The target was a putative DNA binding protein from Clostridiaceae.

Target sequence: MKQNNKLKLLRTSNNITQKYLANMLHMSISCYSRKELGLRNFTIKEAGEIASFFNTTIEKIFLE

Starting nanobody (VHH), numbered sequentially along the chain: EVQLVESGGGVVQPGGSLRLSCAASGFSSKKYTMAWYRQAAGIERELIASINPSGKRHYVDSVKGRFTISRDNSENTMYLQMNSLRAEDTGLYYCARRNTPPVSQLYWGQGTLVTVSS

Computed backbone of the complex, before any changes:
Amino acid sequence: MKQNNKLKLLRTSNNITQKYLANMLHMSISCYSRKELGLRNFTIKEAGEIASFFNTTIEKIFLE
Amino acid sequence: EVQLVESGGGVVQPGGSLRLSCAASGFSSKKYTMAWYRQAAGIERELIASINPSGKRHYVDSVKGRFTISRDNSENTMYLQMNSLRAEDTGLYYCARRNTPPVSQLYWGQGTLVTVSS
Repeated sequence: MKQNNKLKLLRTSNNITQKYLANMLHMSISCYSRKELGLRNFTIKEAGEIASFFNTTIEKIFLE
Repeated sequence: EVQLVESGGGVVQPGGSLRLSCAASGFSSKKYTMAWYRQAAGIERELIASINPSGKRHYVDSVKGRFTISRDNSENTMYLQMNSLRAEDTGLYYCARRNTPPVSQLYWGQGTLVTVSS
């Protein structure tokens, strides 16, 4: 299982719930959870919104 | 040194309004994502609103349409306009600065108390 560990660290260390990000991305909590766990991929648009929210790049969250 | 000082809290009736301020010093707030969190008794602080350097705003569902985050870069101050207040909005409201990744530590203010009661 490939988890998005940097995303999880950023989310949890900033006291942000999965519900918050799921709502921001217009998806269910379960859908977000599966994507954060790596069971499903974020689209490029979703990844871009996450990167913008954290004021960083897709590369720094998802590819490094 | 980074400092964040909240003000504007108080006691208000349901349906009322308050405007919270967060005066920043030791950094330029326009360069960082700034955020408001609230903490009700016995609950962890929760993110309720944020504003990015680009000006993009995000809100938790429970406050969307009622609260507005804004920034006055000339005063290095962030605001939270709170309208249509409800009893469940009662709590300590904290201003926070998000660091740029990979640094994950938040900088917090001291909090300002908002009480919504009849």

Every structure described here, and every gain, loss or neutral effect, was estimated by computation rather than measured.

## Design 1: position 58

Changing the binder's histidine 58 to threonine in CDR2 strengthened the modelled interaction, making this design the reference, the best so far and the basis for further substitutions. Histidine had rested against target Met24 and Phe53. Threonine kept Met24 and met target Tyr20, to which its backbone hydrogen-bonded. The smaller side chain may have let the binder settle differently: its Lys31 and Thr33 gained hydrogen bonds along the target's Ser52 to Asn55 stretch, while its Tyr37 and Asn52 lost contacts.

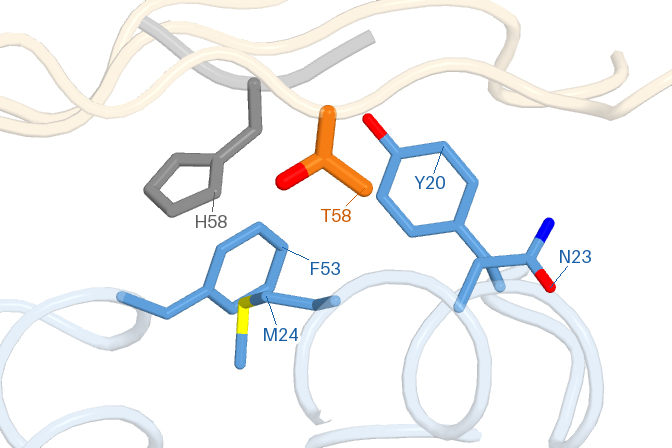
Histidine 58 to threonine, with the old side chain in gray, the new one in orange, and target Tyr20, Asn23, Met24 and Phe53 in blue. Only one of the repeated predictions is pictured each time, with dashes for its possible hydrogen bonds; the text counts only contacts that most of the models share.

## Design 2: positions 33, 50, 58 and 104

This design combined threonine 33 to serine, serine 50 to arginine, threonine 58 to proline and serine 104 to lysine. It underperformed badly in silico and could not be placed reliably on the target. In the reference, binder Ser50 and Thr58 both hydrogen-bonded to target Tyr20. A bulky arginine might crowd that site, and proline restricts the backbone and removes its amide hydrogen, but neither was tested alone.

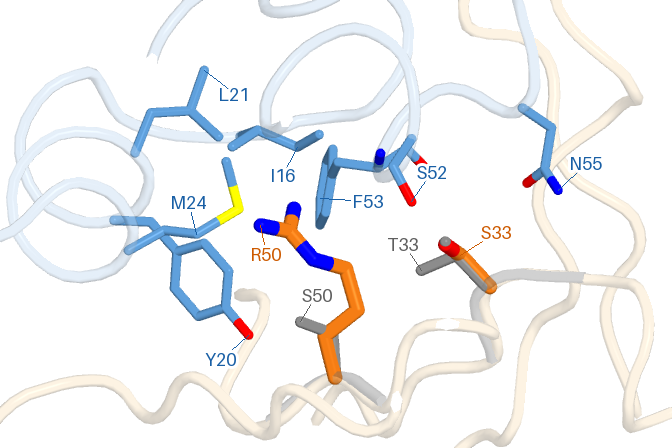
Threonine 33 to serine and serine 50 to arginine, overlaid on the reference pose near target Tyr20, Ser52, Phe53 and Asn55.

## Design 3: positions 33, 98 and 101

With threonine 33 to alanine, arginine 98 to serine and proline 101 to histidine, the modelled interaction became much weaker. No dependable binding geometry emerged. Alanine lacked the hydroxyl that binder Thr33 had offered to the backbone of target Ser52 and Phe53. Serine was probably too short to replace arginine against target Phe53 and Phe54, and the proline ring beside target Leu10 and Thr56 was also gone. Any of these losses could have contributed.

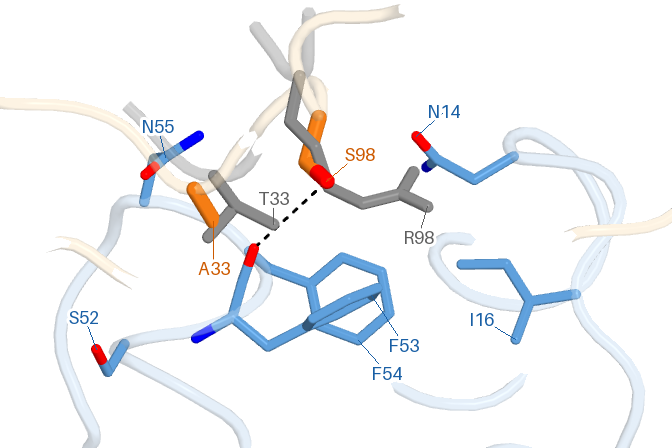
Arginine 98 to serine and threonine 33 to alanine, with target Asn14, Ser52, Phe53 and Phe54.

## Design 4: position 53

The substitution of proline 53 to glutamine underperformed the reference in silico. Proline had only grazed target Ser52 and Asn55, whereas glutamine hydrogen-bonded to both. However, binder Asn52 lost its contact with target Phe53, and binder Lys56 no longer lay against target Met24. Proline may have held CDR2 in a shape that was worth more than the added hydrogen bonds.

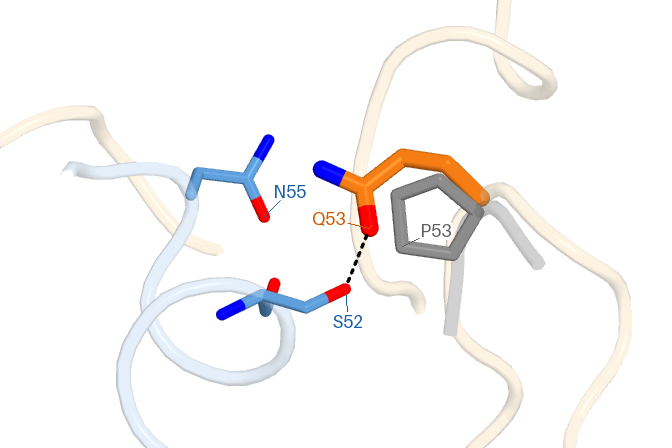
Proline 53 to glutamine, beside target Ser52 and Asn55.

## Design 5: positions 32, 101 and 106

Tyrosine 32 to valine, proline 101 to alanine and leucine 106 to phenylalanine together weakened the modelled interaction. In the reference, binder Tyr32 had brushed target Asn55, Pro101 had sat against target Leu10 and Thr56, and Leu106 against target Asn14. The new complex was too uncertain for its contacts to be read. Losing the proline may have loosened CDR3, though the other substitutions could equally have been responsible.

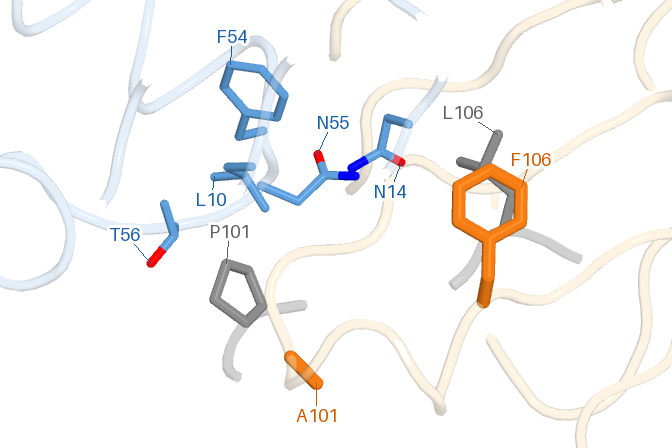
Proline 101 to alanine and leucine 106 to phenylalanine, near target Leu10, Asn14 and Thr56.

## Design 6: position 98

Changing arginine 98 to isoleucine in CDR3 made the modelled interaction much stronger, and this design became the reference. Arginine had hydrogen-bonded to target Asn14 while lying against target Phe53 and Phe54. Isoleucine gave up that bond and nestled against all three. A compact hydrocarbon probably suited this aromatic patch better than a long charged chain, which is costly to withdraw from water.

Elsewhere, binder Tyr37 and Arg45 gained contacts with target Asn15, and the backbone of binder Asn99 bonded to target Asn14. Binder Thr33 and Asn52 lost some contacts.

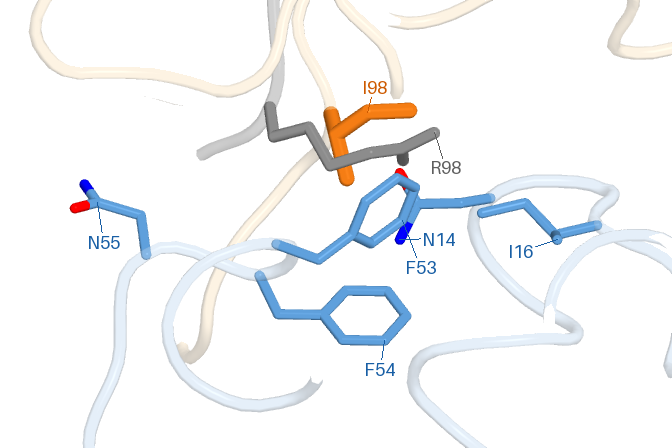
Arginine 98 to isoleucine, among target Asn14, Ile16, Phe53, Phe54 and Asn55.

## Design 7: positions 58, 98, 99 and 100

Threonine 58 to isoleucine, isoleucine 98 to phenylalanine, asparagine 99 to threonine and threonine 100 to arginine were introduced together. In silico, the design underperformed by a wide margin. Binder Phe98 reached target Ile16 but lost target Phe54. Neither binder Ile58 nor Ser50 now hydrogen-bonded to target Tyr20, and new contacts elsewhere did not compensate. The larger ring at 98 may have displaced the binder, although its effect was not isolated.

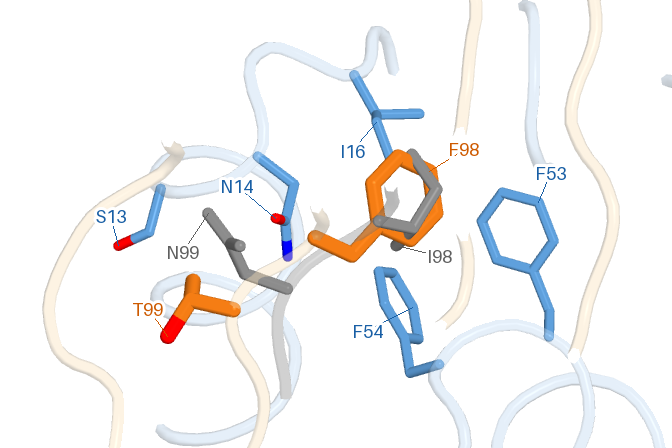
Isoleucine 98 to phenylalanine and asparagine 99 to threonine, with target Ser13, Asn14, Ile16, Phe53 and Phe54.

## Design 8: position 104

Serine 104 to proline left the modelled interaction about the same and was not kept. Neither residue made a persistent contact with the target, which fitted the neutral result. Nearby, binder Thr100 simply traded target Asn55 for Thr56.

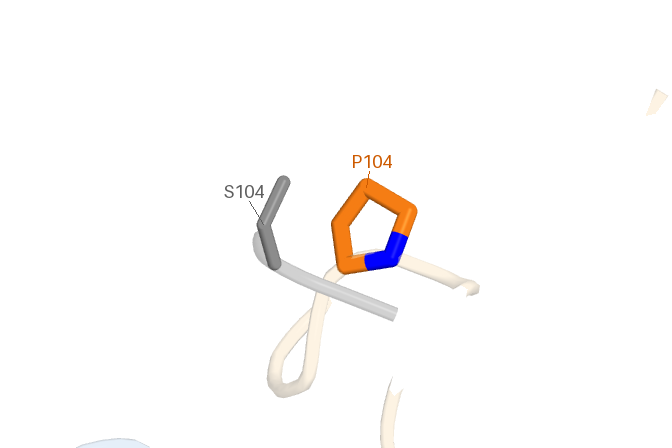
Serine 104 to proline, with no target residue near enough to be drawn.

## Design 9: positions 56, 59 and 99

A design carrying lysine 56 to arginine, tyrosine 59 to valine and asparagine 99 to glutamine roughly matched the reference in silico and was set aside. Lysine had formed a salt bridge with target Glu49 and a hydrogen bond to the backbone of target Met24, but arginine only skimmed Glu49. Meanwhile, binder Val59 gained a backbone hydrogen bond to target Asn23, and binder Gln99 bonded to the backbone of target Ser13. Gains and losses may have cancelled.

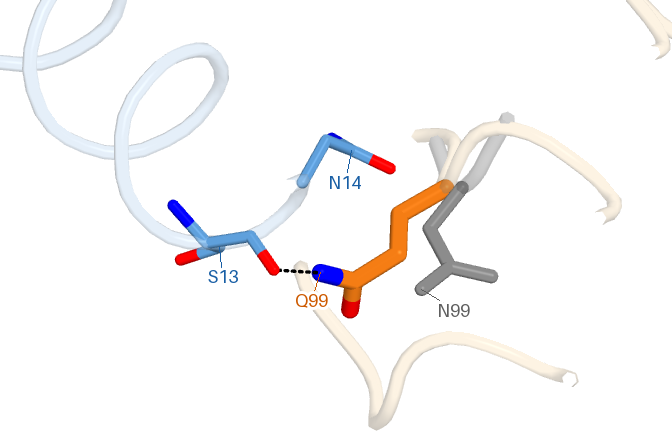
Asparagine 99 to glutamine, beside target Ser13 and Asn14.

## Design 10: position 106

The modelled interaction was essentially unchanged by leucine 106 to proline, so leucine stayed. Both side chains rested against target Asn14, suggesting that the smaller ring could do the same job. Binder Ser104 gained a backbone hydrogen bond to target Ser13, while binder Thr100 lost its contact with target Asn55.

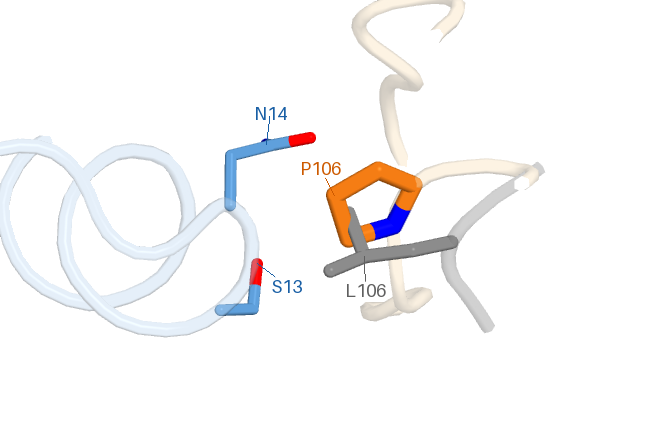
Leucine 106 to proline, next to target Ser13 and Asn14.

## Design 11: position 59

Tyrosine 59 to phenylalanine made no appreciable difference in silico and was not carried forward. Either ring made only glancing contact with target Tyr20 and Asn23, so the tyrosine hydroxyl appeared to contribute little.

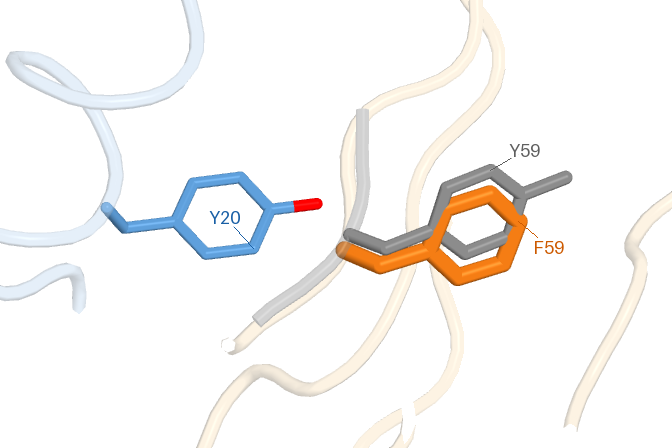
Tyrosine 59 to phenylalanine, near target Tyr20.

## Design 12: positions 31, 98 and 99

The combination of lysine 31 to asparagine, isoleucine 98 to arginine and asparagine 99 to histidine greatly underperformed in silico. The binder's position on the target was left unresolved. Restoring arginine put a charge back where isoleucine had met target Phe53 and Phe54, and design 6 made this a likely contributor. Earlier designs had docked with Arg98, however, so the other substitutions may have added to the loss.

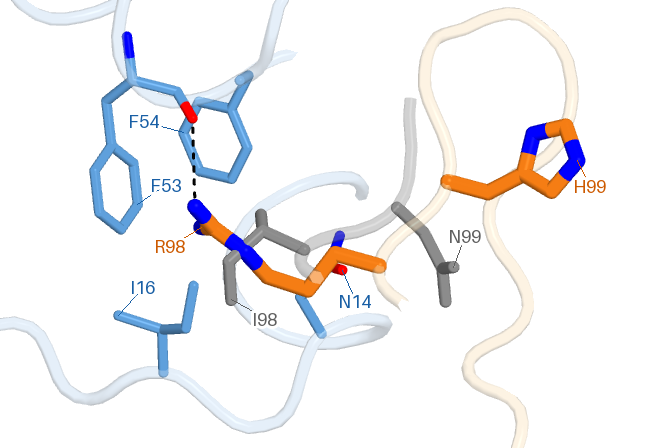
Isoleucine 98 to arginine and asparagine 99 to histidine, with target Asn14, Ile16, Phe53 and Phe54.

## Design 13: positions 31, 33, 50 and 106

After lysine 31 to arginine, threonine 33 to serine, serine 50 to asparagine and leucine 106 to aspartate, the modelled interaction got weaker. Binder Arg31, Ser33 and Asn50 preserved their predecessors' contacts, and Asn50 also reached target Phe53. The visible loss was at 106, where aspartate did not keep leucine's contact with target Asn14. A charged group may have been less suitable there than leucine or proline, but it was not tested separately.

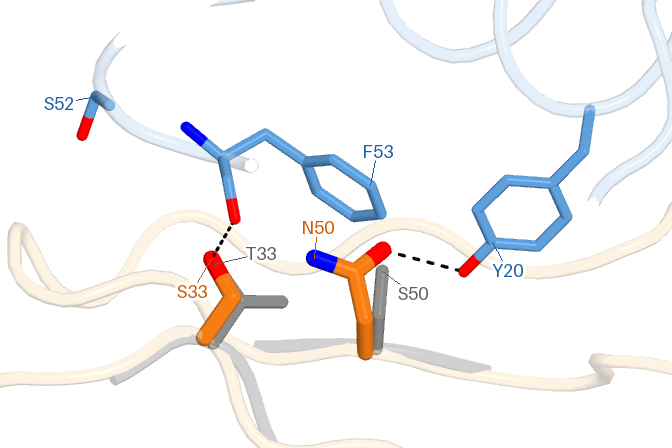
Serine 50 to asparagine and threonine 33 to serine, near target Tyr20, Ser52 and Phe53.

## Design 14: positions 56, 99, 100 and 105

This design joined lysine 56 to arginine, asparagine 99 to glycine, threonine 100 to asparagine and glutamine 105 to lysine. It outperformed the reference in silico, and all four substitutions were carried forward. Arginine kept the salt bridge to target Glu49 and hydrogen-bonded to target His26 instead of the Met24 backbone. Glycine retained the backbone bond to target Asn14, which needed no side chain. Binder Asn100 lightly touched target Leu10, Phe54 and Asn55, and binder Lys105 had no lasting contact. These modest changes did not clearly explain the gain.

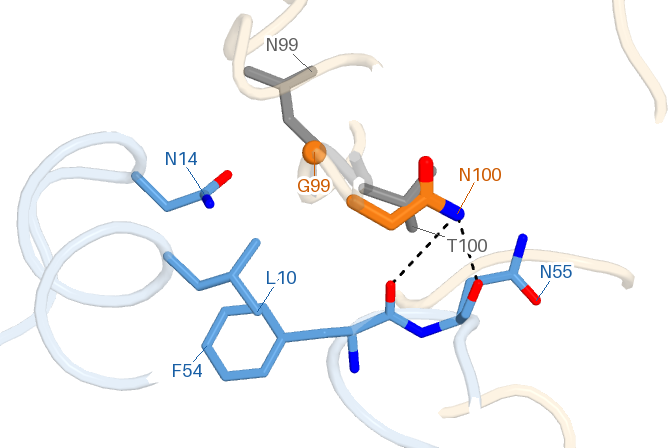
Threonine 100 to asparagine and asparagine 99 to glycine, with target Leu10, Asn14, Phe54 and Asn55.

## Design 15: position 104

Serine 104 to proline, made on the new reference, was neutral in silico and was not adopted. Serine had lacked a steady partner, whereas proline now leaned on target Leu10 and Ser13. Binder Lys31 and Arg56 also added contacts with target Asn55 and Glu49, respectively. Extra contacts therefore did not guarantee a stronger predicted interaction.

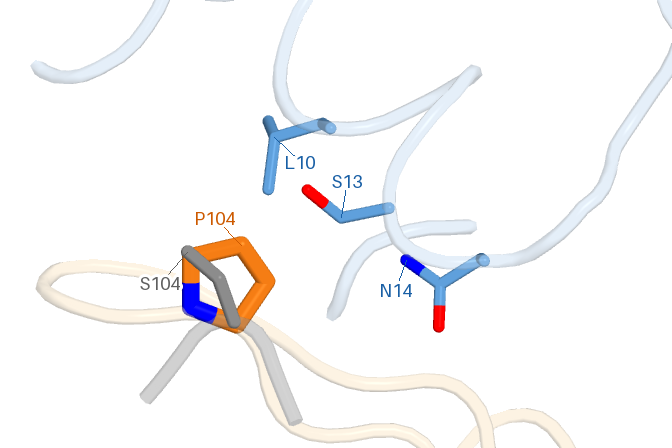
Serine 104 to proline, beside target Leu10, Ser13 and Asn14.

## Design 16: positions 56, 59 and 99

Arginine 56 to serine, tyrosine 59 to aspartate and glycine 99 to lysine gave a weaker modelled interaction. Serine lost arginine's links to target His26 and Glu49. Binder Asp59 stayed at the fringe of target Tyr20 and Asn23, and binder Lys99 kept the backbone bond to target Asn14. The missing salt bridge was the most visible change, but the design also placed new charges at 59 and 99.

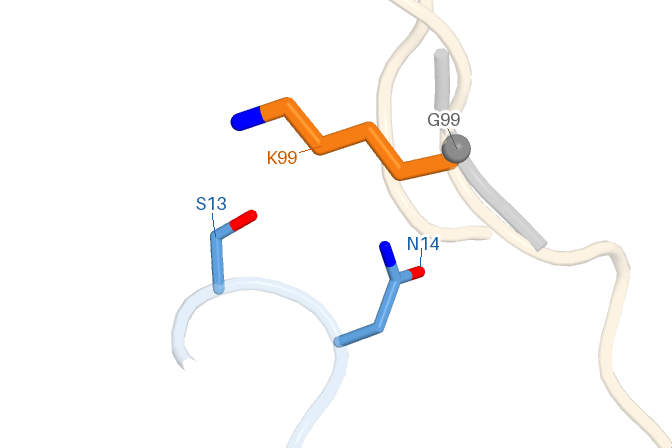
Glycine 99 to lysine, near target Ser13 and Asn14.

## Design 17: position 56

On its own, arginine 56 to serine performed about as well as the reference in silico, and arginine was retained. The hydrogen bond to target His26 and the salt bridge to target Glu49 again disappeared, so they seemed dispensable, perhaps because water could satisfy those groups. The decline in design 16 thus probably involved Asp59, Lys99 or their combination with Ser56.

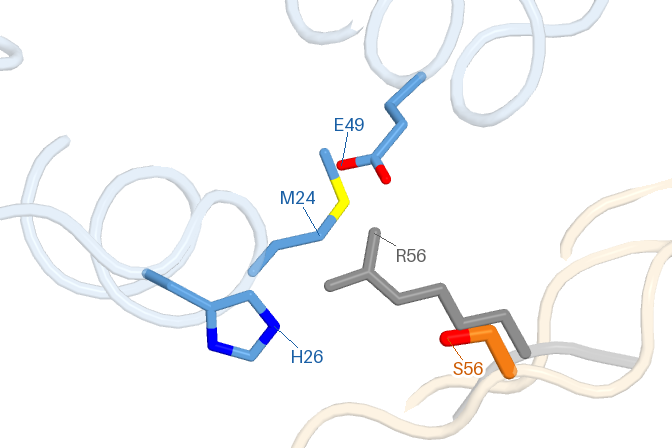
Arginine 56 to serine, with target Met24, His26 and Glu49.

## Design 18: positions 102, 104 and 106

With proline 102 to glycine, serine 104 to proline and leucine 106 to proline, the modelled interaction got stronger, and this design became the reference. None of these positions had held a steady contact in the preceding reference. Now the Pro104 backbone hydrogen-bonded to target Asn14 and Pro106 lay against it, while Gly102 stayed clear. Binder Thr33 also regained hydrogen bonds with target Ser52 and Asn55.

Each new proline had been neutral alone, Pro106 on an earlier reference. Glycine may have given the loop freedom to settle with both, although no single substitution could be credited.

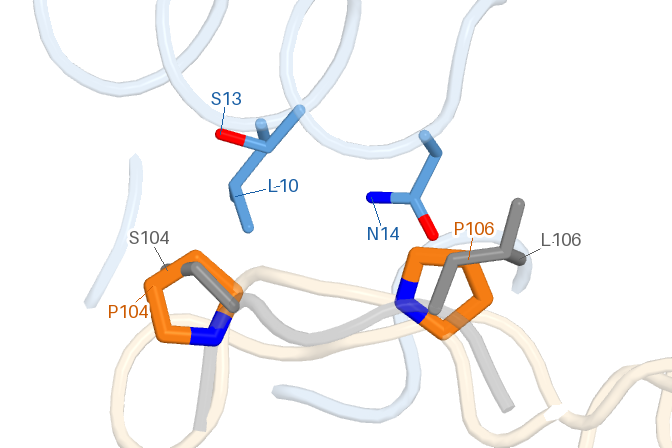
Serine 104 to proline and leucine 106 to proline, next to target Leu10, Ser13 and Asn14.

## Design 19: position 58

Threonine 58 to phenylalanine left the design level with the reference in silico, so threonine stayed. Phenylalanine kept the backbone bond to target Tyr20 and the contacts with Tyr20 and Met24. Binder Tyr59 lost its bond to target Asn23, and binder Arg56 some contact with target Glu49. Since a large ring was tolerated, small size alone was unlikely to explain threonine's earlier advantage over histidine.

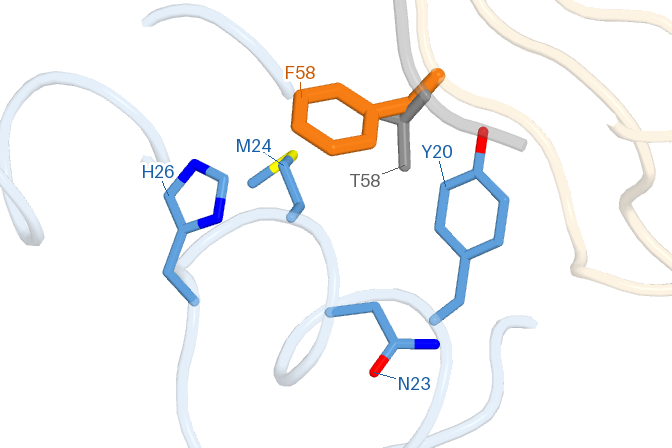
Threonine 58 to phenylalanine, among target Tyr20, Asn23, Met24 and His26.

## What this target wants from a binder

Design 18 was the best overall. It far outperformed the starting nanobody in silico, and its interface was predicted with confidence. It carried Arg56, Thr58, Ile98, Gly99, Asn100, Gly102, Pro104, Lys105 and Pro106 in place of the starting residues.

Final sequence: EVQLVESGGGVVQPGGSLRLSCAASGFSSKKYTMAWYRQAAGIERELIASINPSGRRTYVDSVKGRFTISRDNSENTMYLQMNSLRAEDTGLYYCARIGNPGVPKPYWGQGTLVTVSS

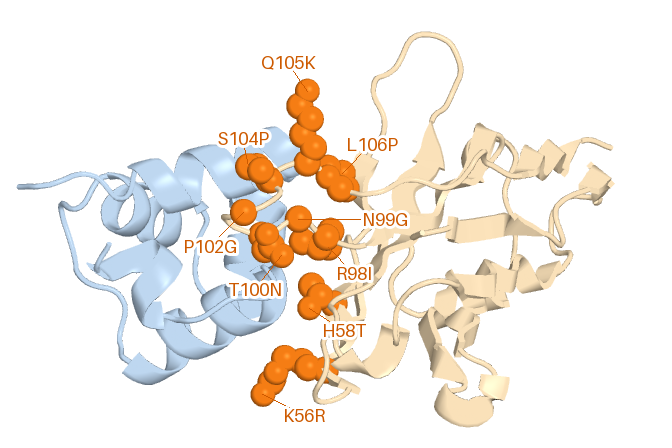
The final complex, with the target in pale blue, the binder in pale orange and the side chains that differ from the start as orange spheres.

The predictions most clearly favored a compact hydrophobic side chain, isoleucine, at binder position 98 against target Phe53 and Phe54. They also favored surrounding target Tyr20 with binder Leu47, Val60, a hydrogen-bonding Ser50, and threonine or phenylalanine at 58, which also covered target Met24. Binder Thr33 supplied a hydroxyl to the backbone of target Ser52 and Phe53. The favored CDR3 set Pro101 against target Leu10 and Thr56, and met target Asn14 with the backbone at 99 and 104 and a nonpolar residue at 106.

The salt bridge at binder position 56 and the hydroxyl at 59 appeared optional. The predictions disfavored arginine at 98 and glutamine in place of binder Pro53. With less certainty, because the substitutions came in groups, they also argued against serine or phenylalanine at 98, arginine at 50, proline at 58, replacing Thr33 or Pro101, and new charges at 59, 99 or 106.